# Covering a Greasy Patch on a Glycerol Acyltransferase

The surface to be covered is a mostly hydrophobic patch on a glycerol acyltransferase from Bacteroidota (the chain shown may be one domain of it). Helices supply most of the patch, a short loop adds an aromatic ring, and lysines bring positive charge to its edge. The binder is a 65-residue minibinder with three helices. Every structure and every binding outcome below is computed; none has been tested in the laboratory.

Target sequence: MGRWISYILMRMGGWRYIGPVPTEKKFVVISVPHTSMWDFVWGKFAFGSKRVQPIIFIKKESFFFPMGLLLKALGARPVDRGKGAIGLVEQVLDHFDKNEKFAVCITPEGTREKVTKWKRGFYYIAQKANVPIYLGIIDYGNKVMTIGERFMPTGDIDRDMQYFREYYKKHKPKPKHPEHFTFDFS

Starting binder sequence: SMKEMIIALLMLALTQPPKRAKKILKLAKFFARMEKNGEESVSKKEREDYEKEFDSDEDDEDEDQ

Co-folded model of the target and the binder:
């Protein structure tokens, strides 16, 4: 029931979902670029329209008043992504272990501001859980949402990060706030 | 902006089960009050009450209703 409403709202906003959806029971999806709260809103409707509802983990610092209440209403969960904050990795792995079906959405930038170094928890989660990473795209230029290319971690994170960098440089999705994103990440 | 957040909450409520939709509509009204009267028009206790209401652990149980 909410699927059709999600679809209508997505299309009224001018957004389209392009491409297939994952058929696996378990996966990680990353959403890039992330520069705006609206990324979560349009993503929620796009995923809802396809009955794909990954749990979204967002750094706890984004949950400031009043934004934090909106994020909680969207179903986002706060996480401490600093050093020694192994809770994200452990929580997500526990969910993968305990559930037949489970998907998580992580923004590897870790913030809506420009960074040159991605948080790598998403990679270790996928590697340890032996699940694919989907290289998701949010493109405000064409108002297209896609879960993107399926990628299995090789174990060589430096090489795999280079692959991710080249993938996004090739597709060049337009962020809502271009001044807060760079394709030259590591 | 507060107006954009209110619009997002109203749209979100349309996609949710009735119980969660009611919670979200209450939140939208709370945001509308702040937009009209300023953030100072709401107490710290009200803010904390809404934050508790949307704790993720408690919301997982409402999905089936």
């Amino acid at each position: 029931m909410g699927r059709w409403i999600s679809y209508i709202l997505m299309r009224m906003g001018g957004w389209r979902y392009i491409g297939p959806v994952p058929t696996e029971k378990k996966f990680v999806v990353i959403s890039v670029p992330h520069t705006s709260m609206w990324d979560f809103v349009w993503g929620k409707f796009a995923f809802g329209s396809k009955r794909v509802q990954p749990i979204i983990f967002i750094k706890k610092e984004s949950f400031f008043f009043p934004m934090g209440l909106l994020l909680k209403a969207l179903g986002a969960r706060p996480v401490d992504r600093g050093k020694g904050a192994i809770g994200l990795v452990e929580q997500v792995l526990d969910h993968f272990d305990k559930n037949e079906k489970f998907a998580v959405c992580i923004t590897p930038e870790g913030t809506r501001e420009k960074v040159t170094k991605w948080k790598r928890g998403f990679y270790y989660i996928a590697q340890k859980a032996n699940v694919p990473i989907y290289l998701g795209i949010i493109d405000y230029g064409n108002k297209v949402m896609t879960i993107g290319e399926r990628f299995m971690p090789t174990g060589d994170i430096d090489r795999d990060m280079q692959y991710f960098r080249e993938y996004y440089k090739k597709h060049k999705p337009k962020p809502k706030h271009p001044e807060h994103f760079t394709f030259d990440f590591s | 902006s507060m107006k954009e957040m209110i619009i997002a909450l109203l749209m979100l409520a349309l996609t949710q089960p009735p119980k969660r939709a009611k919670k979200i509509l209450k939140l939208a009204k709370f945001f509308a009050r702040m937009e009209k009267n300023g953030e100072e028009s709401v107490s710290k206790k009200e803010r904390e009450d809404y934050e508790k209401e949307f704790d993720s652990d408690e919301d997982d149980e409402d999905e089936d209703q």

In the starting model, the binder's helix 1 lies along target residues Trp38, Val41, Phe45 and Leu70. Its helix 2 covers Phe65, Pro66 and Leu69, and its helix 3 reaches Leu69, Lys72 and Ala73. This design is the first baseline. An edit that improves on the baseline is carried into the next one.

## The binder's second helix at target Phe65

Binder Phe30, on helix 2, packs against target Phe65, ring near ring. What happens in the first trial, p.Phe30Met, when a flexible thioether chain replaces the binder's ring?

Predicted affinity increases, and Met30 joins the baseline. It still packs on Phe65, although binder Met2 loses its contact with target Pro66. A plausible reason is that methionine stays hydrophobic while adapting more easily to the target's ring.

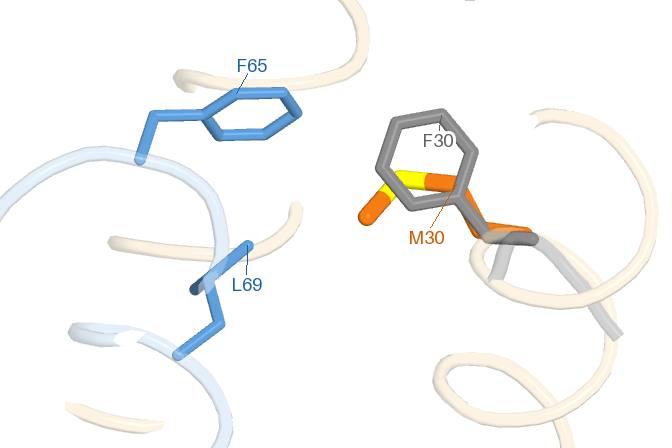
Close-up of p.Phe30Met with target residues Phe65 and Leu69; the old side chain is gray, the new one orange and the target's residues blue. In every panel, a dashed line is a polar contact in that particular model; the text counts only contacts that most of the models share.

## The first helix at target Trp38

Binder Met11 sits mid-helix 1 and touches target Leu9, Trp38 and Phe45. Can the slightly shorter, branched leucine of p.Met11Leu do the same work?

By the model, this variant is much less likely to bind, and the baseline stands. No reliable placement emerges for Leu11, so its contacts cannot be read. Since both residues are hydrophobic, shape may matter here more than greasiness.

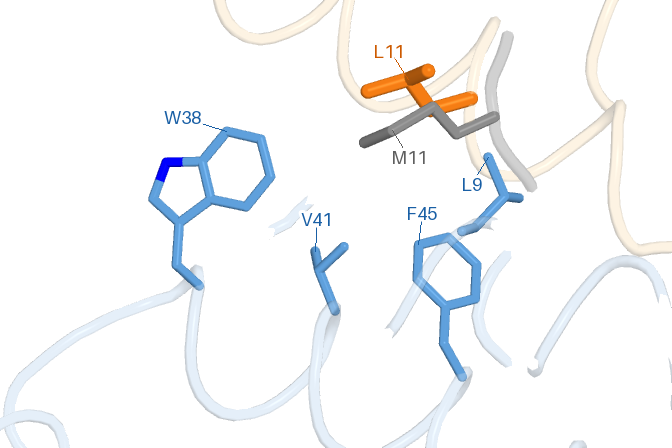
Close-up of p.Met11Leu, laid onto the earlier design's pose, with target residues Leu9, Trp38, Val41 and Phe45.

One turn earlier, binder Ala8 packs on target Trp38 and Val41 with only a methyl group. Would the large indole of p.Ala8Trp make better use of this spot?

The edit is expected to reduce affinity, so Ala8 stays. Trp8 does touch more of the target, adding Met37 and Leu70 to Trp38 and Val41. Yet Met11 loses Trp38, Thr15 loses Ser6 and Phe31 loses Leu69, which suggests that the bulk disturbs its neighbors' packing.

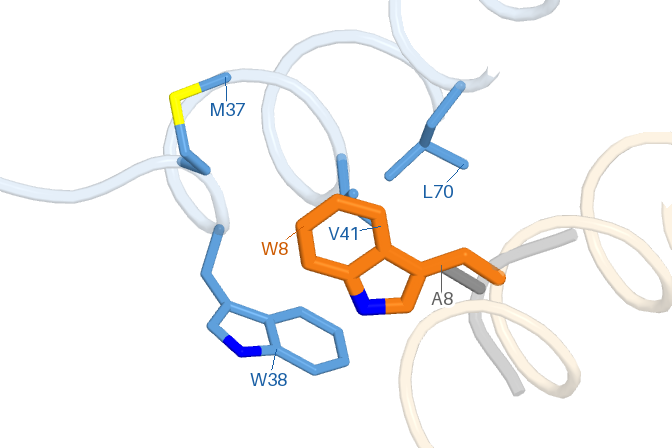
Close-up of p.Ala8Trp with target residues Met37, Trp38, Val41 and Leu70.

## The exposed backbone at target Lys72 and Ala73

Binder Arg20, on helix 2, uses its side chain to hydrogen-bond to the backbone of target Lys72 and Ala73. Asparagine can also hydrogen-bond, but it is shorter and uncharged. Is p.Arg20Asn enough?

Predicted affinity falls sharply, and the edit is dropped. Asn20 has no dependable modeled position; its shorter reach is a likely reason.

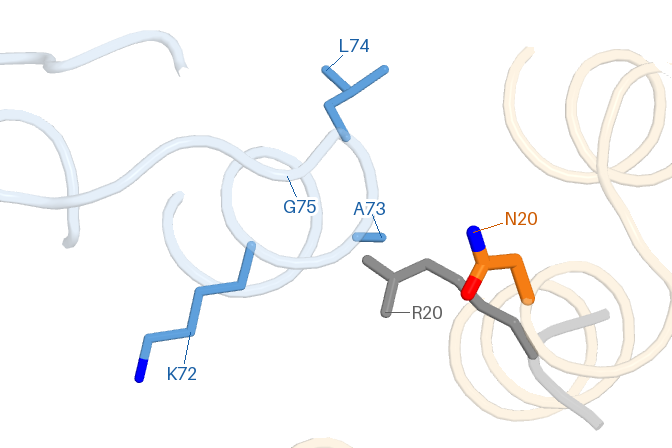
Close-up of p.Arg20Asn, laid onto the earlier design's pose, with target residues Lys72, Ala73, Leu74 and Gly75.

What if the positive charge is kept? The next trial pairs p.Arg20Lys with p.Phe54His. Binder Phe54, on helix 3, packs on the same two target residues, Lys72 and Ala73.

The pair is much less likely to bind, by the model, and the baseline is unchanged. Neither new side chain is placed with confidence, and the trial cannot divide the blame. Lysine does keep the charge, but it lacks arginine's broad hydrogen-bonding group.

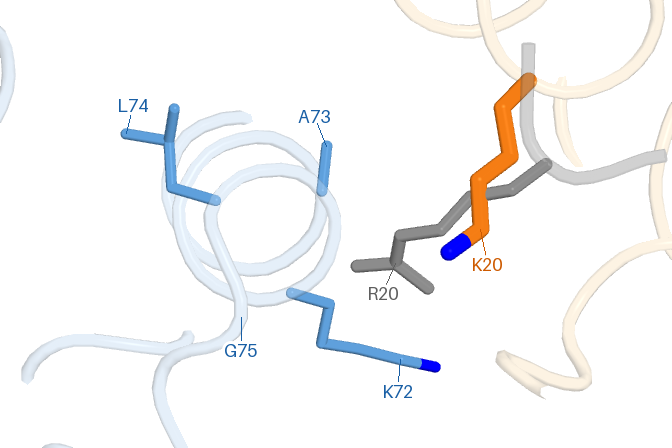
Close-up of p.Arg20Lys with target residues Lys72, Ala73, Leu74 and Gly75.

## Back along the first helix

Binder Met5, near the start of helix 1, packs on target Met67 and Leu70. Does p.Met5Gln, which puts a polar amide among these hydrophobic residues, cost anything?

The model expects this edit to enhance affinity, and Gln5 enters the baseline. It keeps both contacts, so they do not account for the gain. Elsewhere, Met30 now reaches Leu69 and Met34 reaches Pro66, while Phe31 loses Leu69; the added hydrophobic contacts may contribute.

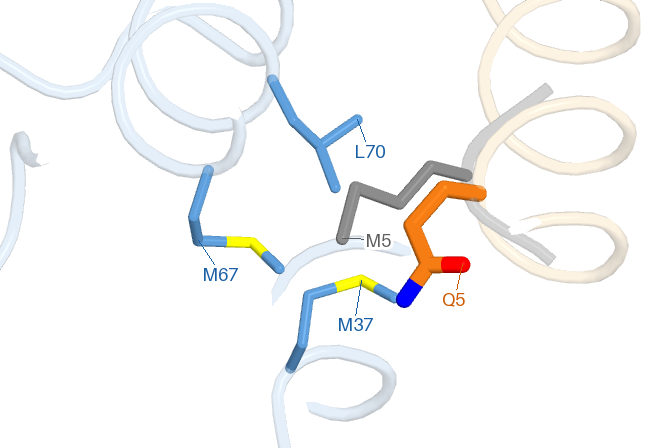
Close-up of p.Met5Gln with target residues Met37, Met67 and Leu70.

Could a mid-sized side chain suit position 8 better than tryptophan did? This trial joins p.Ala8Leu, facing target Trp38 and Val41, to p.Arg20Tyr, which replaces the side chain bonded to the backbone of Lys72 and Ala73.

Predicted affinity drops by a wide margin, and neither edit is kept. Both new residues lack a trustworthy placement. Losing Arg20 could be costly by itself, as the asparagine trial suggests, so the effect of Leu8 remains unknown.

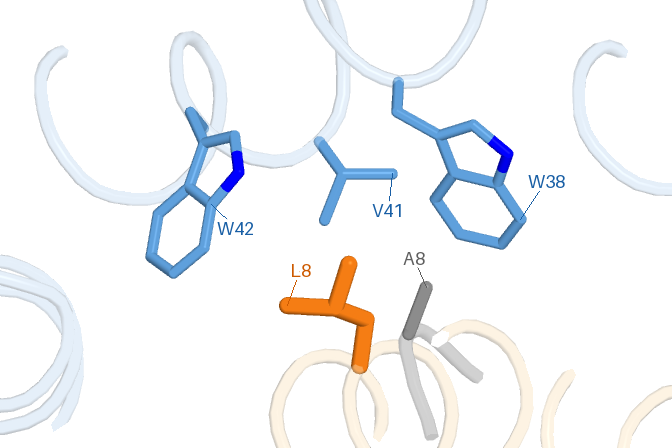
Close-up of p.Ala8Leu with target residues Trp38, Val41 and Trp42.

Position 8 returns with p.Ala8Met, now alongside p.Thr15Phe. Binder Thr15, farther along helix 1, touches target Ile5, Ser6 and Phe45. Is there room for two larger hydrophobic residues?

The double variant is expected to reduce affinity greatly, and the baseline holds. Its contacts cannot be read with confidence either. Too much bulk along this face would fit the result, but the two edits are never separated.

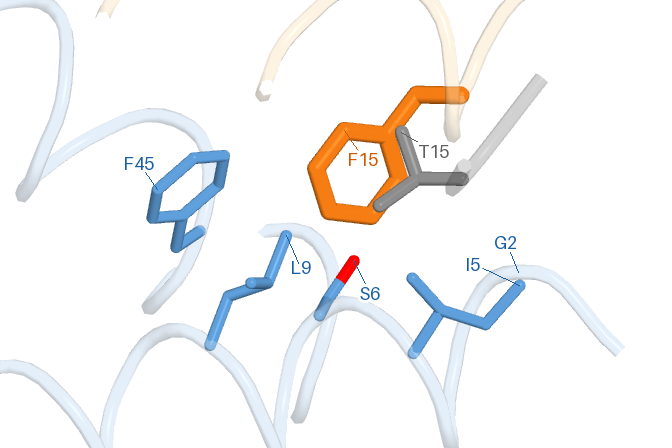
Close-up of p.Thr15Phe with target residues Gly2, Ile5, Ser6, Leu9 and Phe45.

## The third helix and its approach

Can residues with no steady target contact matter? Here p.Asn37Tyr, at helix 2, is combined with p.Glu53Met, on helix 3.

Predicted affinity increases, and both edits are carried forward. Neither Tyr37 nor Met53 gains a steady contact with the target, so the contacts leave the improvement unexplained. Nor can it be assigned to one edit.

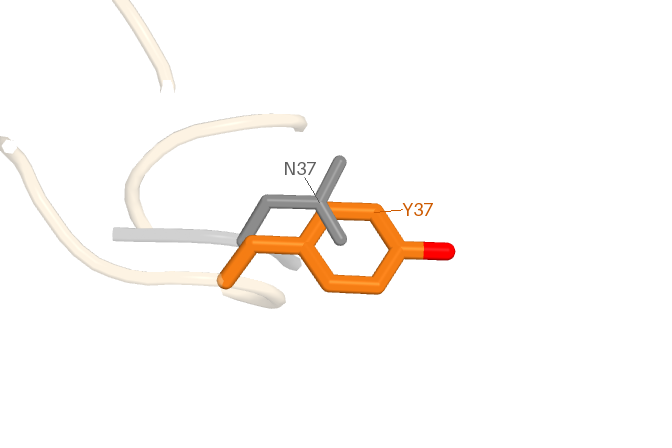
Close-up of p.Asn37Tyr, with no target residue close enough to be drawn.

Binder Phe54 still packs on target Lys72 and Ala73. What does p.Phe54Met, tried alone, do at this position?

The variant is more likely to bind, by the model, and becomes the new baseline. Met54 keeps Lys72 and Ala73 and adds Leu69. A flexible hydrophobic chain probably suits this mixed surface, where a lysine lies beside small and greasy residues.

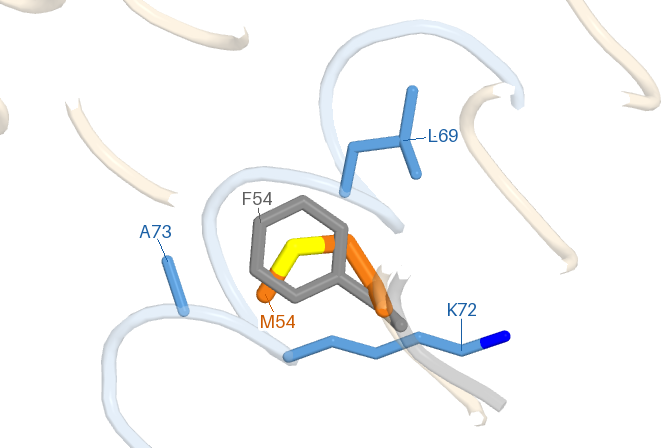
Close-up of p.Phe54Met with target residues Leu69, Lys72 and Ala73.

## The middle of the second helix

Binder Leu27 packs on target Leu69. How much depends on that side chain, if p.Leu27Ala trims it to a methyl group?

A great deal, it seems: predicted affinity decreases strongly, and Leu27 is retained. Ala27 hardly reaches Leu69. Ile24 gains Ala73 and Phe31 gains Leu69, but Glu4 loses its hydrogen bond to Trp38 and Glu51 its salt bridge with Lys72. The likely cause is lost hydrophobic volume.

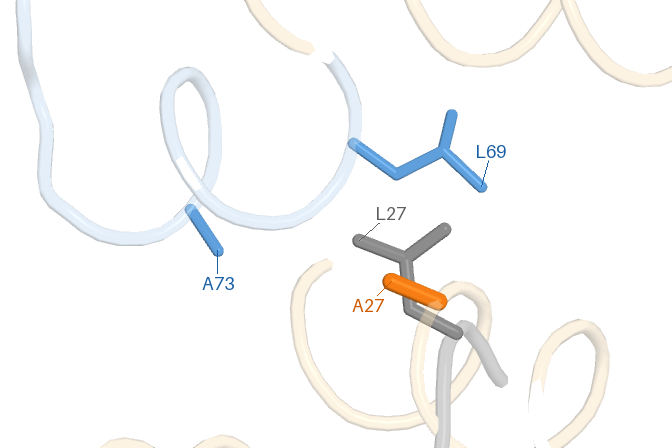
Close-up of p.Leu27Ala with target residues Leu69 and Ala73.

Binder Phe31 packs on target Pro66. Can p.Phe31Glu put a negative charge there instead?

The edit is expected to reduce affinity, and the baseline stays. Glu31 still touches Pro66, while Arg20 and Ile24 gain packing on Ala73. Val42 loses Phe65 and Tyr50 loses Leu69. A charged group is probably a poor partner for this greasy surface.

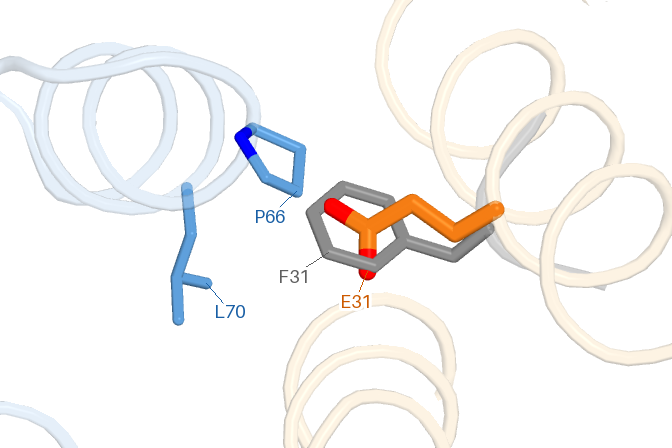
Close-up of p.Phe31Glu with target residues Pro66 and Leu70.

## Between target Phe65 and Ala73

Binder Arg47, on helix 3, lies against target Phe65. Since the partner is a hydrophobic ring, would the hydrophobic p.Arg47Val suit it better?

By the model, the variant is far less likely to bind, and Arg47 remains. Val47 packs on both Phe65 and Leu69, and Glu39 gains Phe65. However, Met30 loses both of those target residues and Val42 loses Phe65. Valine's shorter chain may not support the surrounding packing as arginine does.

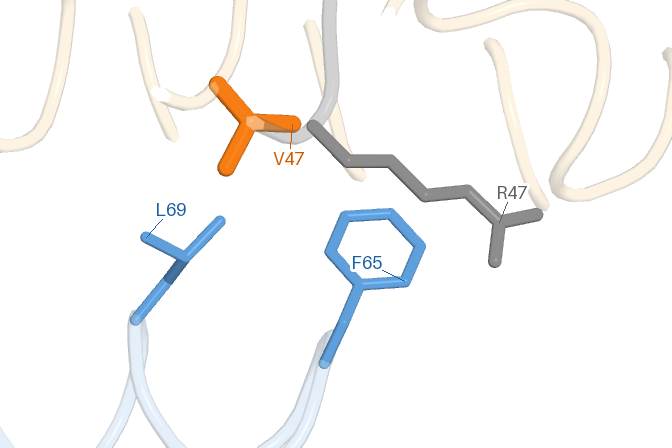
Close-up of p.Arg47Val with target residues Phe65 and Leu69.

On helix 1, binder Leu9 packs on target Leu70. Does the larger aromatic ring of p.Leu9Phe improve the cover?

Predicted affinity falls steeply, so the edit goes no further. Phe9 actually touches more, namely Leu69, Leu70 and Ala73, and Ile24 gains Ala73. Against that, Ala8 loses Val41, Thr15 loses Ser6 and Glu51 loses its salt bridge with Lys72. The larger ring probably crowds the interface.

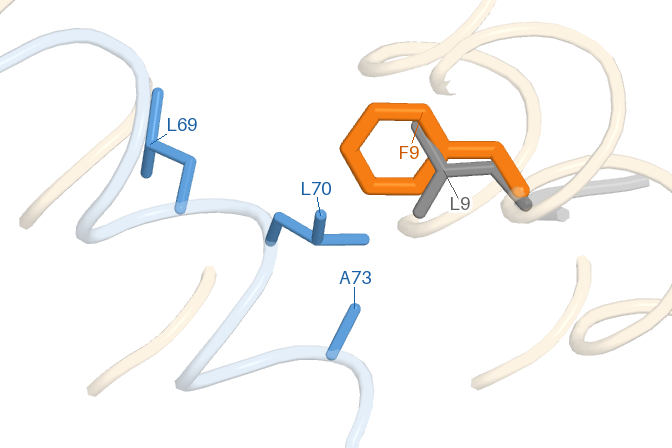
Close-up of p.Leu9Phe with target residues Leu69, Leu70 and Ala73.

If valine is one short substitute for binder Arg47 at target Phe65, is the more polar p.Arg47Thr another?

This edit, too, is expected to reduce affinity, though less drastically than valine, and the baseline stands. Thr47 keeps Phe65, but Glu51 loses its salt bridge with Lys72. Both substitutes are short and uncharged, which may be their shared weakness.

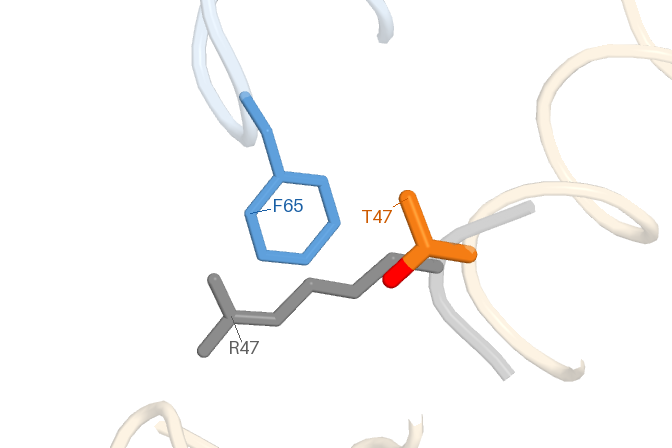
Close-up of p.Arg47Thr with target residue Phe65.

Binder Met34, on helix 2, packs on target Phe65 and Pro66. Can the similarly long but charged side chain of p.Met34Lys replace it?

The model makes this variant less likely to bind, and Met34 stays. Lys34 holds both contacts, Ile24 gains Ala73 and Phe31 gains Leu70, while Met30 loses Leu69. The cost plausibly comes from placing a charge in hydrophobic surroundings.

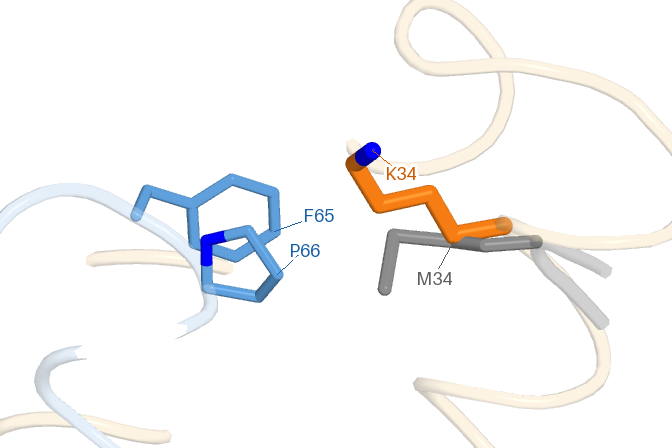
Close-up of p.Met34Lys with target residues Phe65 and Pro66.

Does p.Arg20Asn fare differently in the improved baseline, when joined by p.Tyr50Phe? Arg20 still hydrogen-bonds to the backbone of target Lys72 and Ala73, and binder Tyr50, on helix 3, packs on target Leu69.

Predicted affinity again decreases sharply, and neither edit is adopted. Phe50 keeps Leu69, but Asn20 has no steady target contact. The lost backbone hydrogen bonds are the likelier cause, though the effect of Phe50 alone is untested.

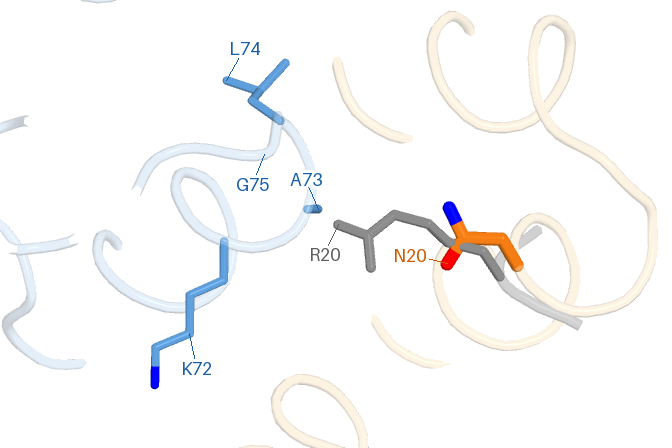
Close-up of p.Arg20Asn with target residues Lys72, Ala73, Leu74 and Gly75.

## The best design and what this target wants

The best design overall is the baseline left by p.Phe54Met. It carries Gln5, Met30, Tyr37, Met53 and Met54, and its predicted affinity is much higher than that of the starting design.

Final binder sequence: SMKEQIIALLMLALTQPPKRAKKILKLAKMFARMEKYGEESVSKKEREDYEKMMDSDEDDEDEDQ

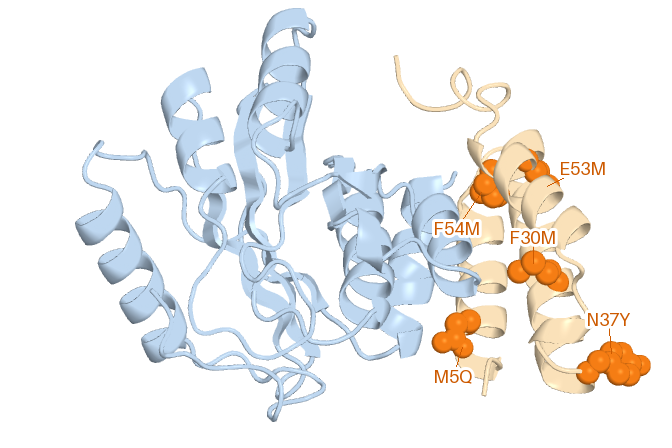
The whole final complex, with the target pale blue, the binder pale orange and the side chains that differ from the start shown as orange spheres.

The predictions favor a binder that covers target Phe65, Pro66, Leu69 and Leu70 with well-fitted hydrophobic side chains. Methionine does well at binder positions 30 and 54, and Met11 and Met34 are best left in place. Leu27 needs its volume, Leu9 should not grow into phenylalanine, and Phe31 should not become glutamate. Hydrophobic surroundings do not rule out every polar residue, as Gln5 shows.

Next to target Trp38 and Val41, binder position 8 favors small alanine. Tryptophan loses there on its own; leucine and methionine lose only in company, so their own effects stay open, as does that of phenylalanine at position 15.

At the Lys72 edge, the predictions favor Arg20 for its hydrogen bonds to the target's backbone. Asparagine fails there alone, whereas lysine and tyrosine are tried only with other edits. Glu51 and Asp55 offer negative charge to Lys72, a sensible match, though neither is varied. Arg47 is preferred to valine or threonine beside Phe65.

Above all, more contacts at one position do not guarantee a better design: Trp8, Phe9 and Val47 all touch more of the target, yet each is predicted to weaken binding. The gain from Tyr37 and Met53 remains shared and unexplained.